# Reshaping an antibody against a fibronectin type III domain protein

A lone histidine sat on a strand of our target, in a site it shared with a tryptophan and several arginines. The target was a fibronectin type III domain protein from Saccharothrix carnea, possibly just one domain of it, and the binder was an antibody Fv.

Target sequence: MVRFDEGVHVGYRYYDRAGQEPLFPFGHGLSYTTFALGDLTASYGGGTLTVGVTLTNTGTRAGWQTVQLYAALPSSAGAEVRRLVGFRKVHLVAGRRTTVGIAVPAKALSVWDTSTDRWVLTPGLYTLSAGTSSRDLPVRRTITL

Starting antibody: VH: QVQLKESGPGLVAPSQSLSITCTVSGFSLTDYAVNWVRQPPGKGLEWLGMIADDGYTYYNSALKSRLSISKDNSKSQVFLKMNSLHTDDTARYYCARDFGSGLDYWGQGTTLTVSS VL: DIQMTQSPASLSASVGETVTITCRASGNDYWDLAWYQQKQGKSPQLLVYYTDDLADGVPSRFSGSGSGTQYSLKINSLQPEDFGSYYCQHSDENAATFGGGTKLEIK

The predicted pose of the binder on its target:
Amino acid sequence: MVRFDEGVHVGYRYYDRAGQEPLFPFGHGLSYTTFALGDLTASYGGGTLTVGVTLTNTGTRAGWQTVQLYAALPSSAGAEVRRLVGFRKVHLVAGRRTTVGIAVPAKALSVWDTSTDRWVLTPGLYTLSAGTSSRDLPVRRTITL
Amino acid sequence: QVQLKESGPGLVAPSQSLSITCTVSGFSLTDYAVNWVRQPPGKGLEWLGMIADDGYTYYNSALKSRLSISKDNSKSQVFLKMNSLHTDDTARYYCARDFGSGLDYWGQGTTLTVSS
Amino acid sequence: DIQMTQSPASLSASVGETVTITCRASGNDYWDLAWYQQKQGKSPQLLVYYTDDLADGVPSRFSGSGSGTQYSLKINSLQPEDFGSYYCQHSDENAATFGGGTKLEIK
Repeated sequence: MVRFDEGVHVGYRYYDRAGQEPLFPFGHGLSYTTFALGDLTASYGGGTLTVGVTLTNTGTRAGWQTVQLYAALPSSAGAEVRRLVGFRKVHLVAGRRTTVGIAVPAKALSVWDTSTDRWVLTPGLYTLSAGTSSRDLPVRRTITL
Repeated sequence: QVQLKESGPGLVAPSQSLSITCTVSGFSLTDYAVNWVRQPPGKGLEWLGMIADDGYTYYNSALKSRLSISKDNSKSQVFLKMNSLHTDDTARYYCARDFGSGLDYWGQGTTLTVSS
Repeated sequence: DIQMTQSPASLSASVGETVTITCRASGNDYWDLAWYQQKQGKSPQLLVYYTDDLADGVPSRFSGSGSGTQYSLKINSLQPEDFGSYYCQHSDENAATFGGGTKLEIK
């Protein structure tokens, strides 16, 4: 469960019952603060998709946040599931904002074409989604490549 | 009643080290970041670095090899250390509270003179 | 490192005039630009944060604006207490950077 205005100050003392990996290990994105994503921008050129996502620490504590970028390829590419195509981890103090830049090479958006034995960037409409996990992607934008 | 006050040695010889203490009151260092900023006589402001509420530190990349910022939350003190002083480090040194998008409270500053 | 180019370096104006000071940022960071006023012999004071939000107690004759790499501070109907130095500051996830400053003098 994500809670607004909360963070974790002590991570080393959290272990699961069998002495295995801690349930929420120190530095694994568990935070006593909250973040909001803003506008997603995208442009393509020189074989690279360049994405910008605005990130704000809306809580009362400094913290780390990983921003994840997923792409859904055109249906003609035969890929029906979103791919993780980039991510970036940043530290922000409470109230601070930044634009998180993510560069995606064309190959990360491509599929292997067995009939021609090459990677193909399928022409068509791509849906880009950004968020904090595969299940929390509050911003999206389409781009035709 | 937010206050920050810098205290330092005033006069230091070249090649020595600087230690300045920022003592804060009216807020907790576990709630706010604190920045260090300096101003040479007759010149503009230069950001030196910051220590966040969680202890993470940021530094001006041009000065990073000579700077260290730390704090003691229980004493409400933030520390600036700078090594290998040169006469160009002569300036007024400020600490300031960071509320995330600006420095809303500043100390009065303390003057450091680096001279033989 | 983001660089801030602030202009003009100095400016003379009369009481009642309107002035504009500009900052240009290198790179593509947006919204976290602050403006500070510093009077002779005093500590700086925050005027504007988030590009266009006035700090508490700042008169409405001050306004900030900008987007992308270009930002401005506008002072309408200058008052005697407005003369002094002005600095912009950009902040991001790595560092902060002040502009070179603008000295605003009475004509």

Every structure and binding effect here was predicted by a model, so experiments might tell a different story. Antibody residues carry the label VH or VL, unlabelled residues belong to the target, and numbering runs sequentially along each chain.

At the outset, VH Asp54, VH Tyr56 and VH Tyr58 surrounded that histidine, His91. VH Asp31, VH Asp98 and VL Glu93 formed salt bridges with Arg61, Arg96 and Arg88, respectively. Each mutant was compared with the parent, meaning the best design up to that point.

## VL p.Asp32Gln

VL p.Asp32Gln, in CDR-L1, was computed to be unfavorable. The aspartate had rested against Arg97 and hydrogen-bonded to its backbone. Glutamine did both and also reached Arg96, so the contacts alone did not explain the result. Giving up a negative charge beside these arginines may have been the cost.

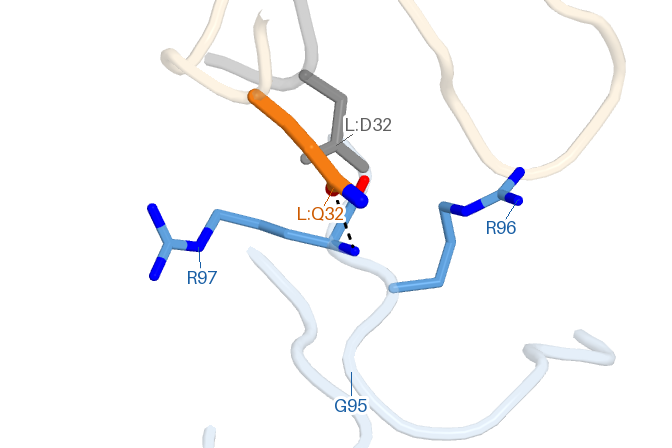
VL p.Asp32Gln, with the old side chain gray, the new one orange, and target Gly95, Arg96 and Arg97 blue. Throughout, dashed lines are the polar contacts of just the one model drawn; the description keeps to bonds found in a majority of the models.

## VH p.Tyr56Leu, VH p.Tyr58Phe and VL p.Ser91Asp

Together, VH p.Tyr56Leu, VH p.Tyr58Phe and VL p.Ser91Asp were strongly disfavored by the calculation. In the parent, VH Tyr56 lay against Trp64 and His91, VH Tyr58 hydrogen-bonded to His91, and VL Ser91 touched Arg96. The mutant could not be placed reliably. Losing a ring and a hydroxyl from CDR-H2 plausibly mattered, but no substitution could be singled out.

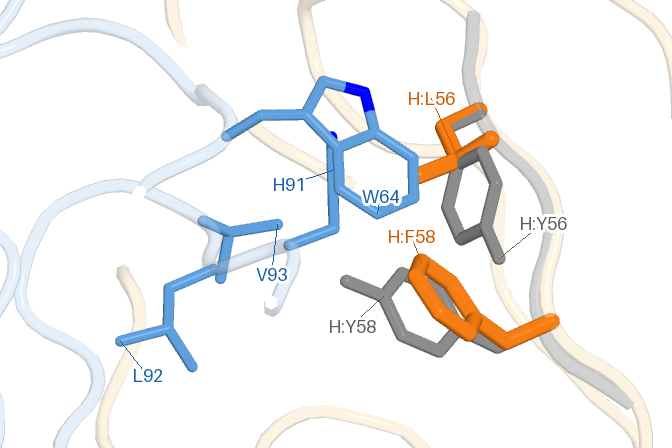
VH p.Tyr56Leu and VH p.Tyr58Phe, overlaid on the parent's pose near Trp64 and His91.

## VL p.Glu93Asp

For VL p.Glu93Asp, in CDR-L3, the predicted effect was negative. Glutamate had paired with Arg88, leaned on Val90 and Thr98, and hydrogen-bonded to Thr98. Aspartate kept only the hydrogen bond, presumably because it carried the same charge on a shorter arm. The antibody also shifted, and VL Tyr30 met Arg97 while VL Asp32 and VL Tyr50 lost their packing there.

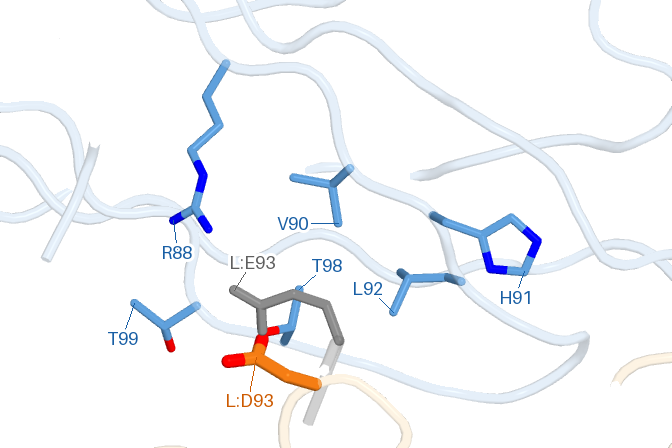
VL p.Glu93Asp beside Arg88, Val90 and Thr98.

## VH p.Asp54Pro, VH p.Asp98Leu and VL p.Asp29Arg

The calculation heavily disfavored VH p.Asp54Pro with VH p.Asp98Leu and VL p.Asp29Arg. VH Asp54 had hydrogen-bonded to His91 and VH Asp98 had paired with Arg96, whereas VL Asp29 only grazed Thr99. No trustworthy arrangement emerged for the mutant. Removing three acids and adding a base probably suited this arginine-rich surface poorly.

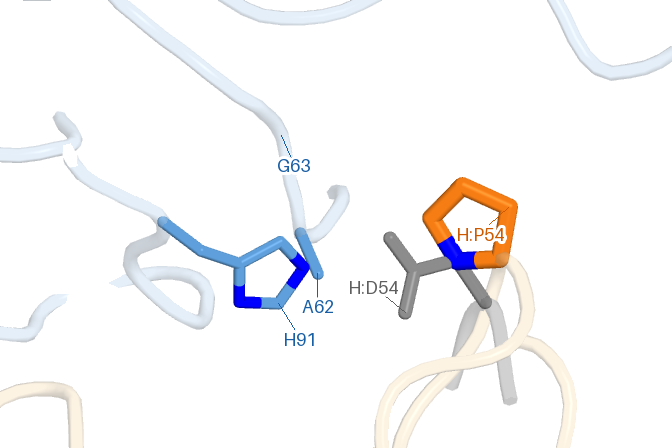
VH p.Asp54Pro, overlaid on the parent's pose near Ala62, Gly63 and His91.

## VH p.Tyr56Ile and VL p.Tyr50Ala

Pairing VH p.Tyr56Ile with VL p.Tyr50Ala had a large negative predicted effect. The VH tyrosine had covered Trp64 and His91, while the VL tyrosine, in CDR-L2, had bonded to the Gly95 backbone and lain against Arg97. The mutant's position was uncertain, so we could only infer that smaller aliphatic side chains failed to replace one or both flat rings.

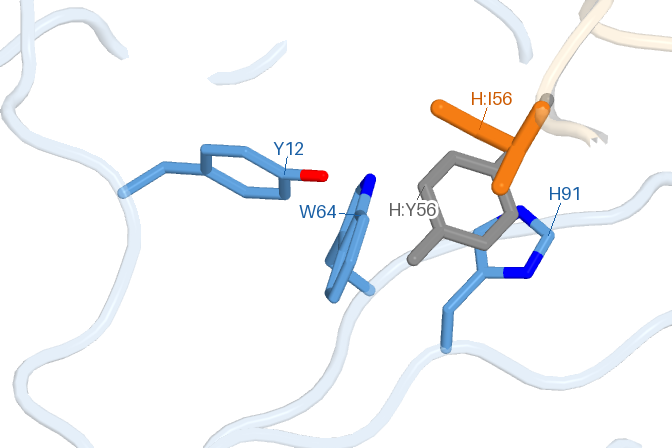
VH p.Tyr56Ile with Tyr12, Trp64 and His91.

## VH p.Asp31Ser

VH p.Asp31Ser, in CDR-H1, was computed to be roughly neutral, and the parent was retained. The salt bridge to Arg61 disappeared, leaving serine in glancing contact with Thr60 and Arg61. That ion pair apparently contributed little, as can happen when water competes for both charges.

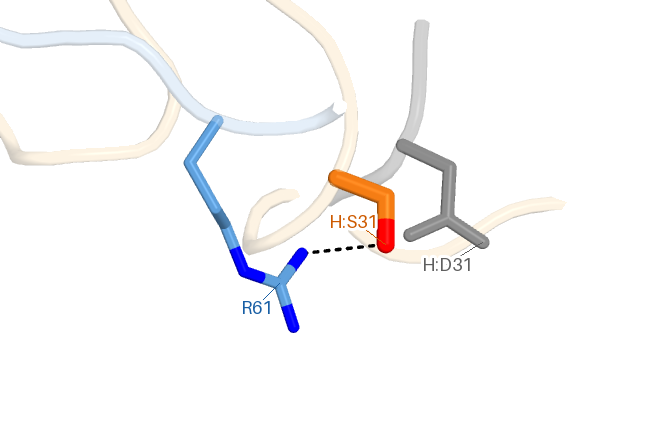
VH p.Asp31Ser next to Arg61.

## VH p.Ser101Ala

The calculation favored VH p.Ser101Ala, in CDR-H3, and this mutant became the parent. Serine and alanine both merely brushed Gly95, so the contacts offered no explanation. One possibility was that the hydroxyl had lacked a good partner.

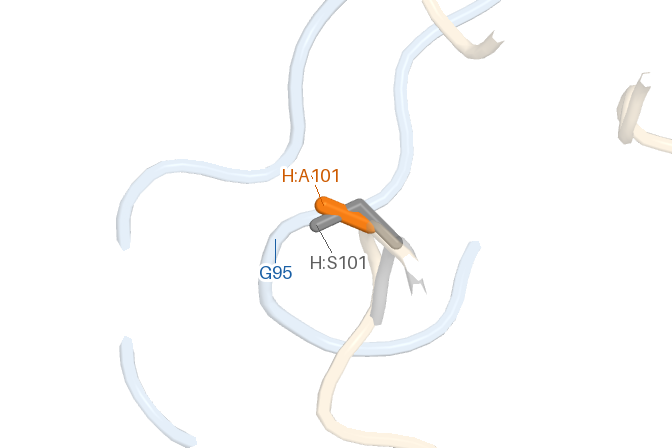
VH p.Ser101Ala next to Gly95.

## VH p.Phe99Tyr, VH p.Gly100Lys and VL p.Glu93Asp

The predicted effect of VH p.Phe99Tyr, VH p.Gly100Lys and VL p.Glu93Asp was positive, and all three were carried forward. VH Tyr99 lost the faint contact that phenylalanine had made, and VH Lys100 skimmed Ala94 and Gly95 without glycine's backbone bond to Arg96. VL Asp93 only brushed the target, and VL Ser91 eased off Arg96. The gains lay elsewhere, as VH Ala33 and VH Met50 settled against Val93, the methionine also meeting Arg96.

Notice that VL p.Glu93Asp had been disfavored alone. In this parent, however, the glutamate already lacked its salt bridge to Arg88, so shortening it may have cost less. The benefit belonged to the combination.

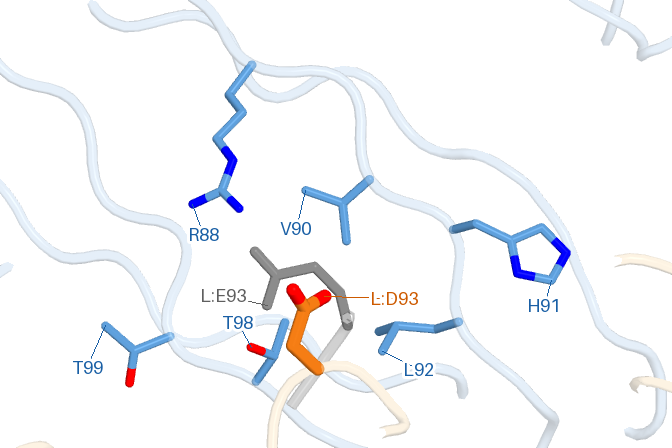
VL p.Glu93Asp among Arg88, Val90, His91 and Thr98.

## VH p.Asp54Tyr, VH p.Asp98Glu and VL p.Asp32Glu

A mutant carrying VH p.Asp54Tyr, VH p.Asp98Glu and VL p.Asp32Glu was computed to be highly unfavorable. These aspartates had engaged His91, Arg96 and Arg97, respectively, the last now through a salt bridge. The model found no dependable placement for their replacements. Both glutamates preserved the charge, so their extra length, or the bulky neutral tyrosine beside His91, may have spoiled the fit.

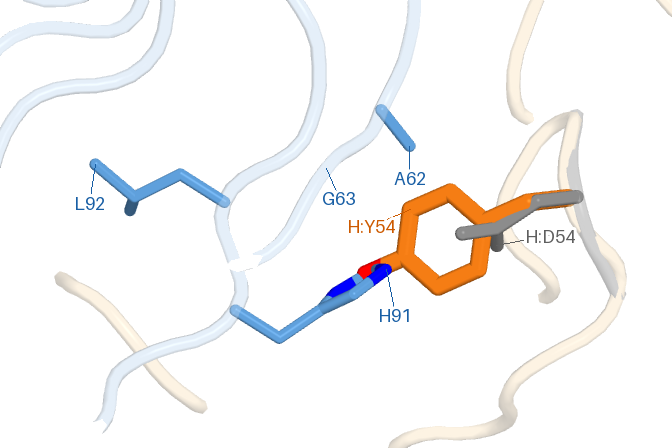
VH p.Asp54Tyr, overlaid on the parent's pose near Ala62 and His91.

## VH p.Asp53Pro, VH p.Tyr58Asp and VL p.Asn94Tyr

Next came VH p.Asp53Pro, VH p.Tyr58Asp and VL p.Asn94Tyr, which the calculation strongly disfavored. Like the asparagine before it, VL Tyr94 bonded to the target backbone, and it packed broadly from His91 to Val93 and against Arg96. But VH Asp58 abandoned His91, VH Pro53 traded the Ala62 backbone bond for contact with Val93, and the antibody moved. The new tyrosine's contacts apparently could not repay the disruption of CDR-H2.

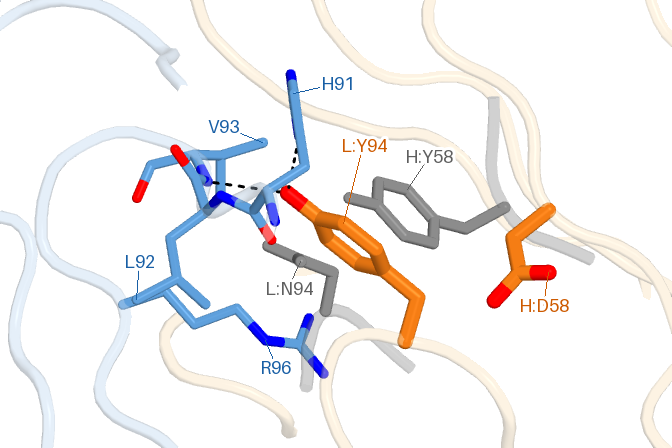
VL p.Asn94Tyr and VH p.Tyr58Asp with His91, Leu92, Val93 and Arg96.

## VH p.Asp54Gln

On its own, VH p.Asp54Gln had a sharply negative predicted effect. Aspartate had touched and hydrogen-bonded to His91, whereas glutamine turned to Ala62. VH Tyr58 also lost its packing and backbone bond with His91, although VH Tyr56 gained a bond to Trp64. This suggested that a short acid helped organize the loop around the histidine.

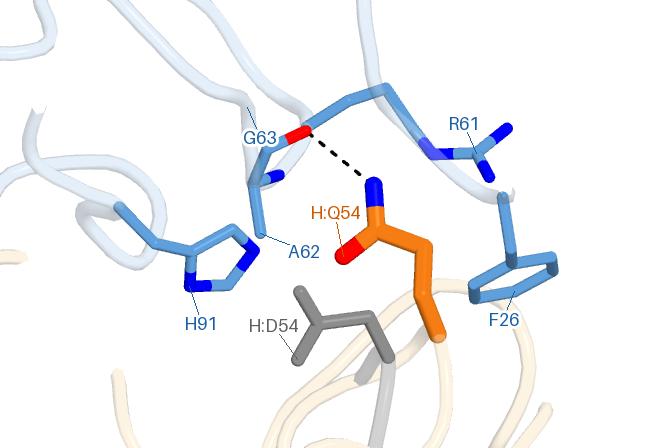
VH p.Asp54Gln near Arg61, Ala62 and His91.

## VL p.Tyr30Arg and VL p.Ser91Gly

VL p.Tyr30Arg with VL p.Ser91Gly was computed to be favorable, giving us a new parent. Where serine had only grazed Arg96, glycine hydrogen-bonded to it through the backbone, perhaps because dropping the side chain allowed a closer approach. VL Arg30 gave up the tyrosine's packing on Arg97 and Thr98 and found no lasting partner. VL Asp32 also released Arg97, and VL Asn94 lost its bond to Arg96, so the contacts explained the gain only in part.

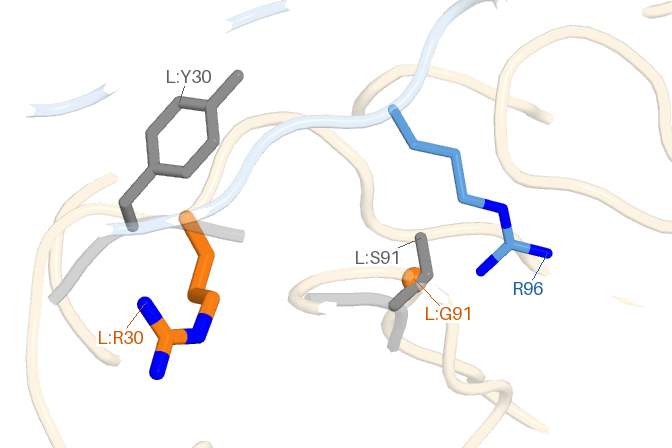
VL p.Tyr30Arg and VL p.Ser91Gly near Arg96, with the earlier antibody overlaid on the mutant's pose.

## VH p.Asp53Leu and VH p.Lys100Tyr

VH p.Asp53Leu and VH p.Lys100Tyr were disfavored by a wide margin in the calculation. Leucine met Ala94 in place of aspartate's bond to the Ala62 backbone, while tyrosine, like lysine, remained peripheral. The antibody slid, gaining some packing on Val93 but breaking the bond from VH Asp54 to His91 and the Arg61 salt bridge. A polar anchor at VH position 53 may have helped hold the loop in register.

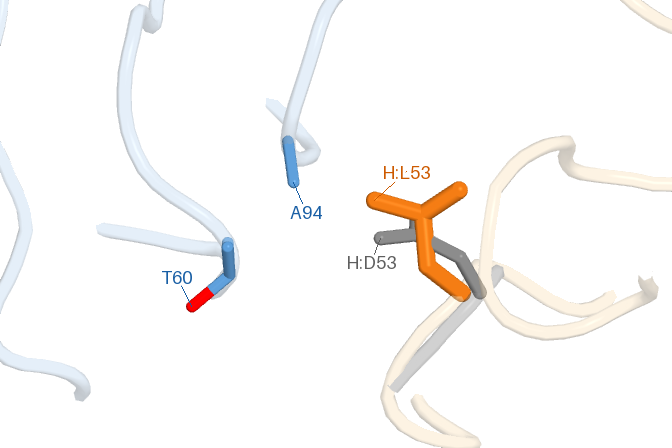
VH p.Asp53Leu near Thr60 and Ala94, with the earlier antibody overlaid on the mutant's pose.

## VH p.Tyr56Phe, VH p.Ala101Trp and VL p.Tyr50Trp

With VH p.Tyr56Phe, VH p.Ala101Trp and VL p.Tyr50Trp, the predicted effect was strongly negative. Phenylalanine preserved the packing on Trp64 and His91, and VH Trp101 engaged Gly95 and Arg96 more fully than alanine had. However, VL Trp50 lost the tyrosine's bond to the Gly95 backbone, and VH Ala33 left Val93. Two large rings near Gly95 may have crowded the interface.

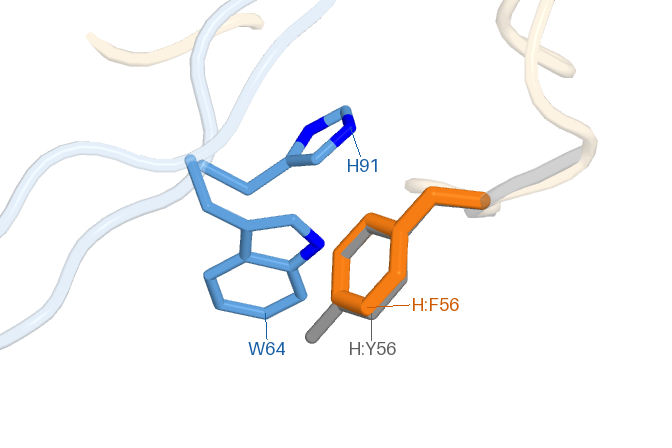
VH p.Tyr56Phe against Trp64 and His91.

## VH p.Tyr56Lys, VH p.Asp98Phe and VL p.Asp92Glu

The combination of VH p.Tyr56Lys, VH p.Asp98Phe and VL p.Asp92Glu was computed to be very unfavorable. Lysine still lay along Trp64 and His91, and VL position 92 stayed marginal. Phenylalanine replaced the Arg96 salt bridge with packing on Val93 and Arg96, while VL Gly91 lost its bond to that arginine and VH Tyr58 its bond to the His91 backbone. Depriving Arg96 of those polar partners was a likely contributor.

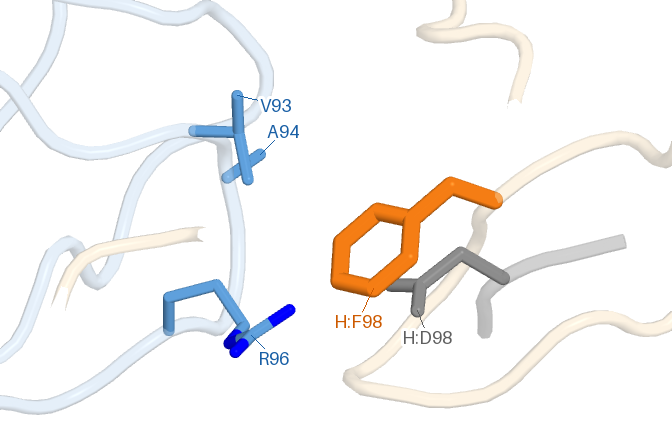
VH p.Asp98Phe beside Val93, Ala94 and Arg96.

## The resulting design and what the target wanted

The best design overall was the parent established by VL p.Tyr30Arg and VL p.Ser91Gly, which also carried VH p.Phe99Tyr, VH p.Gly100Lys, VH p.Ser101Ala and VL p.Glu93Asp. It was computed to be far more favorable than the start, and its interface was modelled with confidence.

Final antibody: VH: QVQLKESGPGLVAPSQSLSITCTVSGFSLTDYAVNWVRQPPGKGLEWLGMIADDGYTYYNSALKSRLSISKDNSKSQVFLKMNSLHTDDTARYYCARDYKAGLDYWGQGTTLTVSS VL: DIQMTQSPASLSASVGETVTITCRASGNDRWDLAWYQQKQGKSPQLLVYYTDDLADGVPSRFSGSGSGTQYSLKINSLQPEDFGSYYCQHGDDNAATFGGGTKLEIK

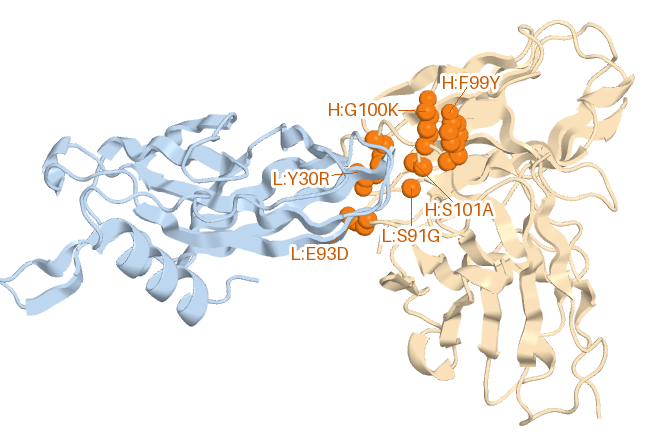
The whole final complex, with the target pale blue, the antibody pale orange, and side chains that differ from the start as orange spheres.

So what did the predictions favor? Around Ala62, Trp64 and His91, they favored short acids at VH 53 and 54 and tyrosines at VH 56 and 58, although only VH 54 was tested alone. At Arg96, they favored an aspartate at VH 98, joined by the backbone of VL Gly91. VH Ala33 and VH Met50 supplied nonpolar cover for Val93, VL Trp31 lay against Arg97, and VL Tyr50, VL Asp93 and VL Asn94 hydrogen-bonded along the target backbone. Alanine was preferred to serine at VH 101, and aspartate to glutamine at VL 32, while the salt bridge to Arg61 appeared dispensable.

The predictions argued against lengthening or neutralizing the central aspartates, replacing the interface tyrosines, and crowding Gly95 with large rings, though most of that evidence came from combined substitutions. Extra contacts did not improve predicted binding when the polar partners of His91 or Arg96 were pulled away to make them.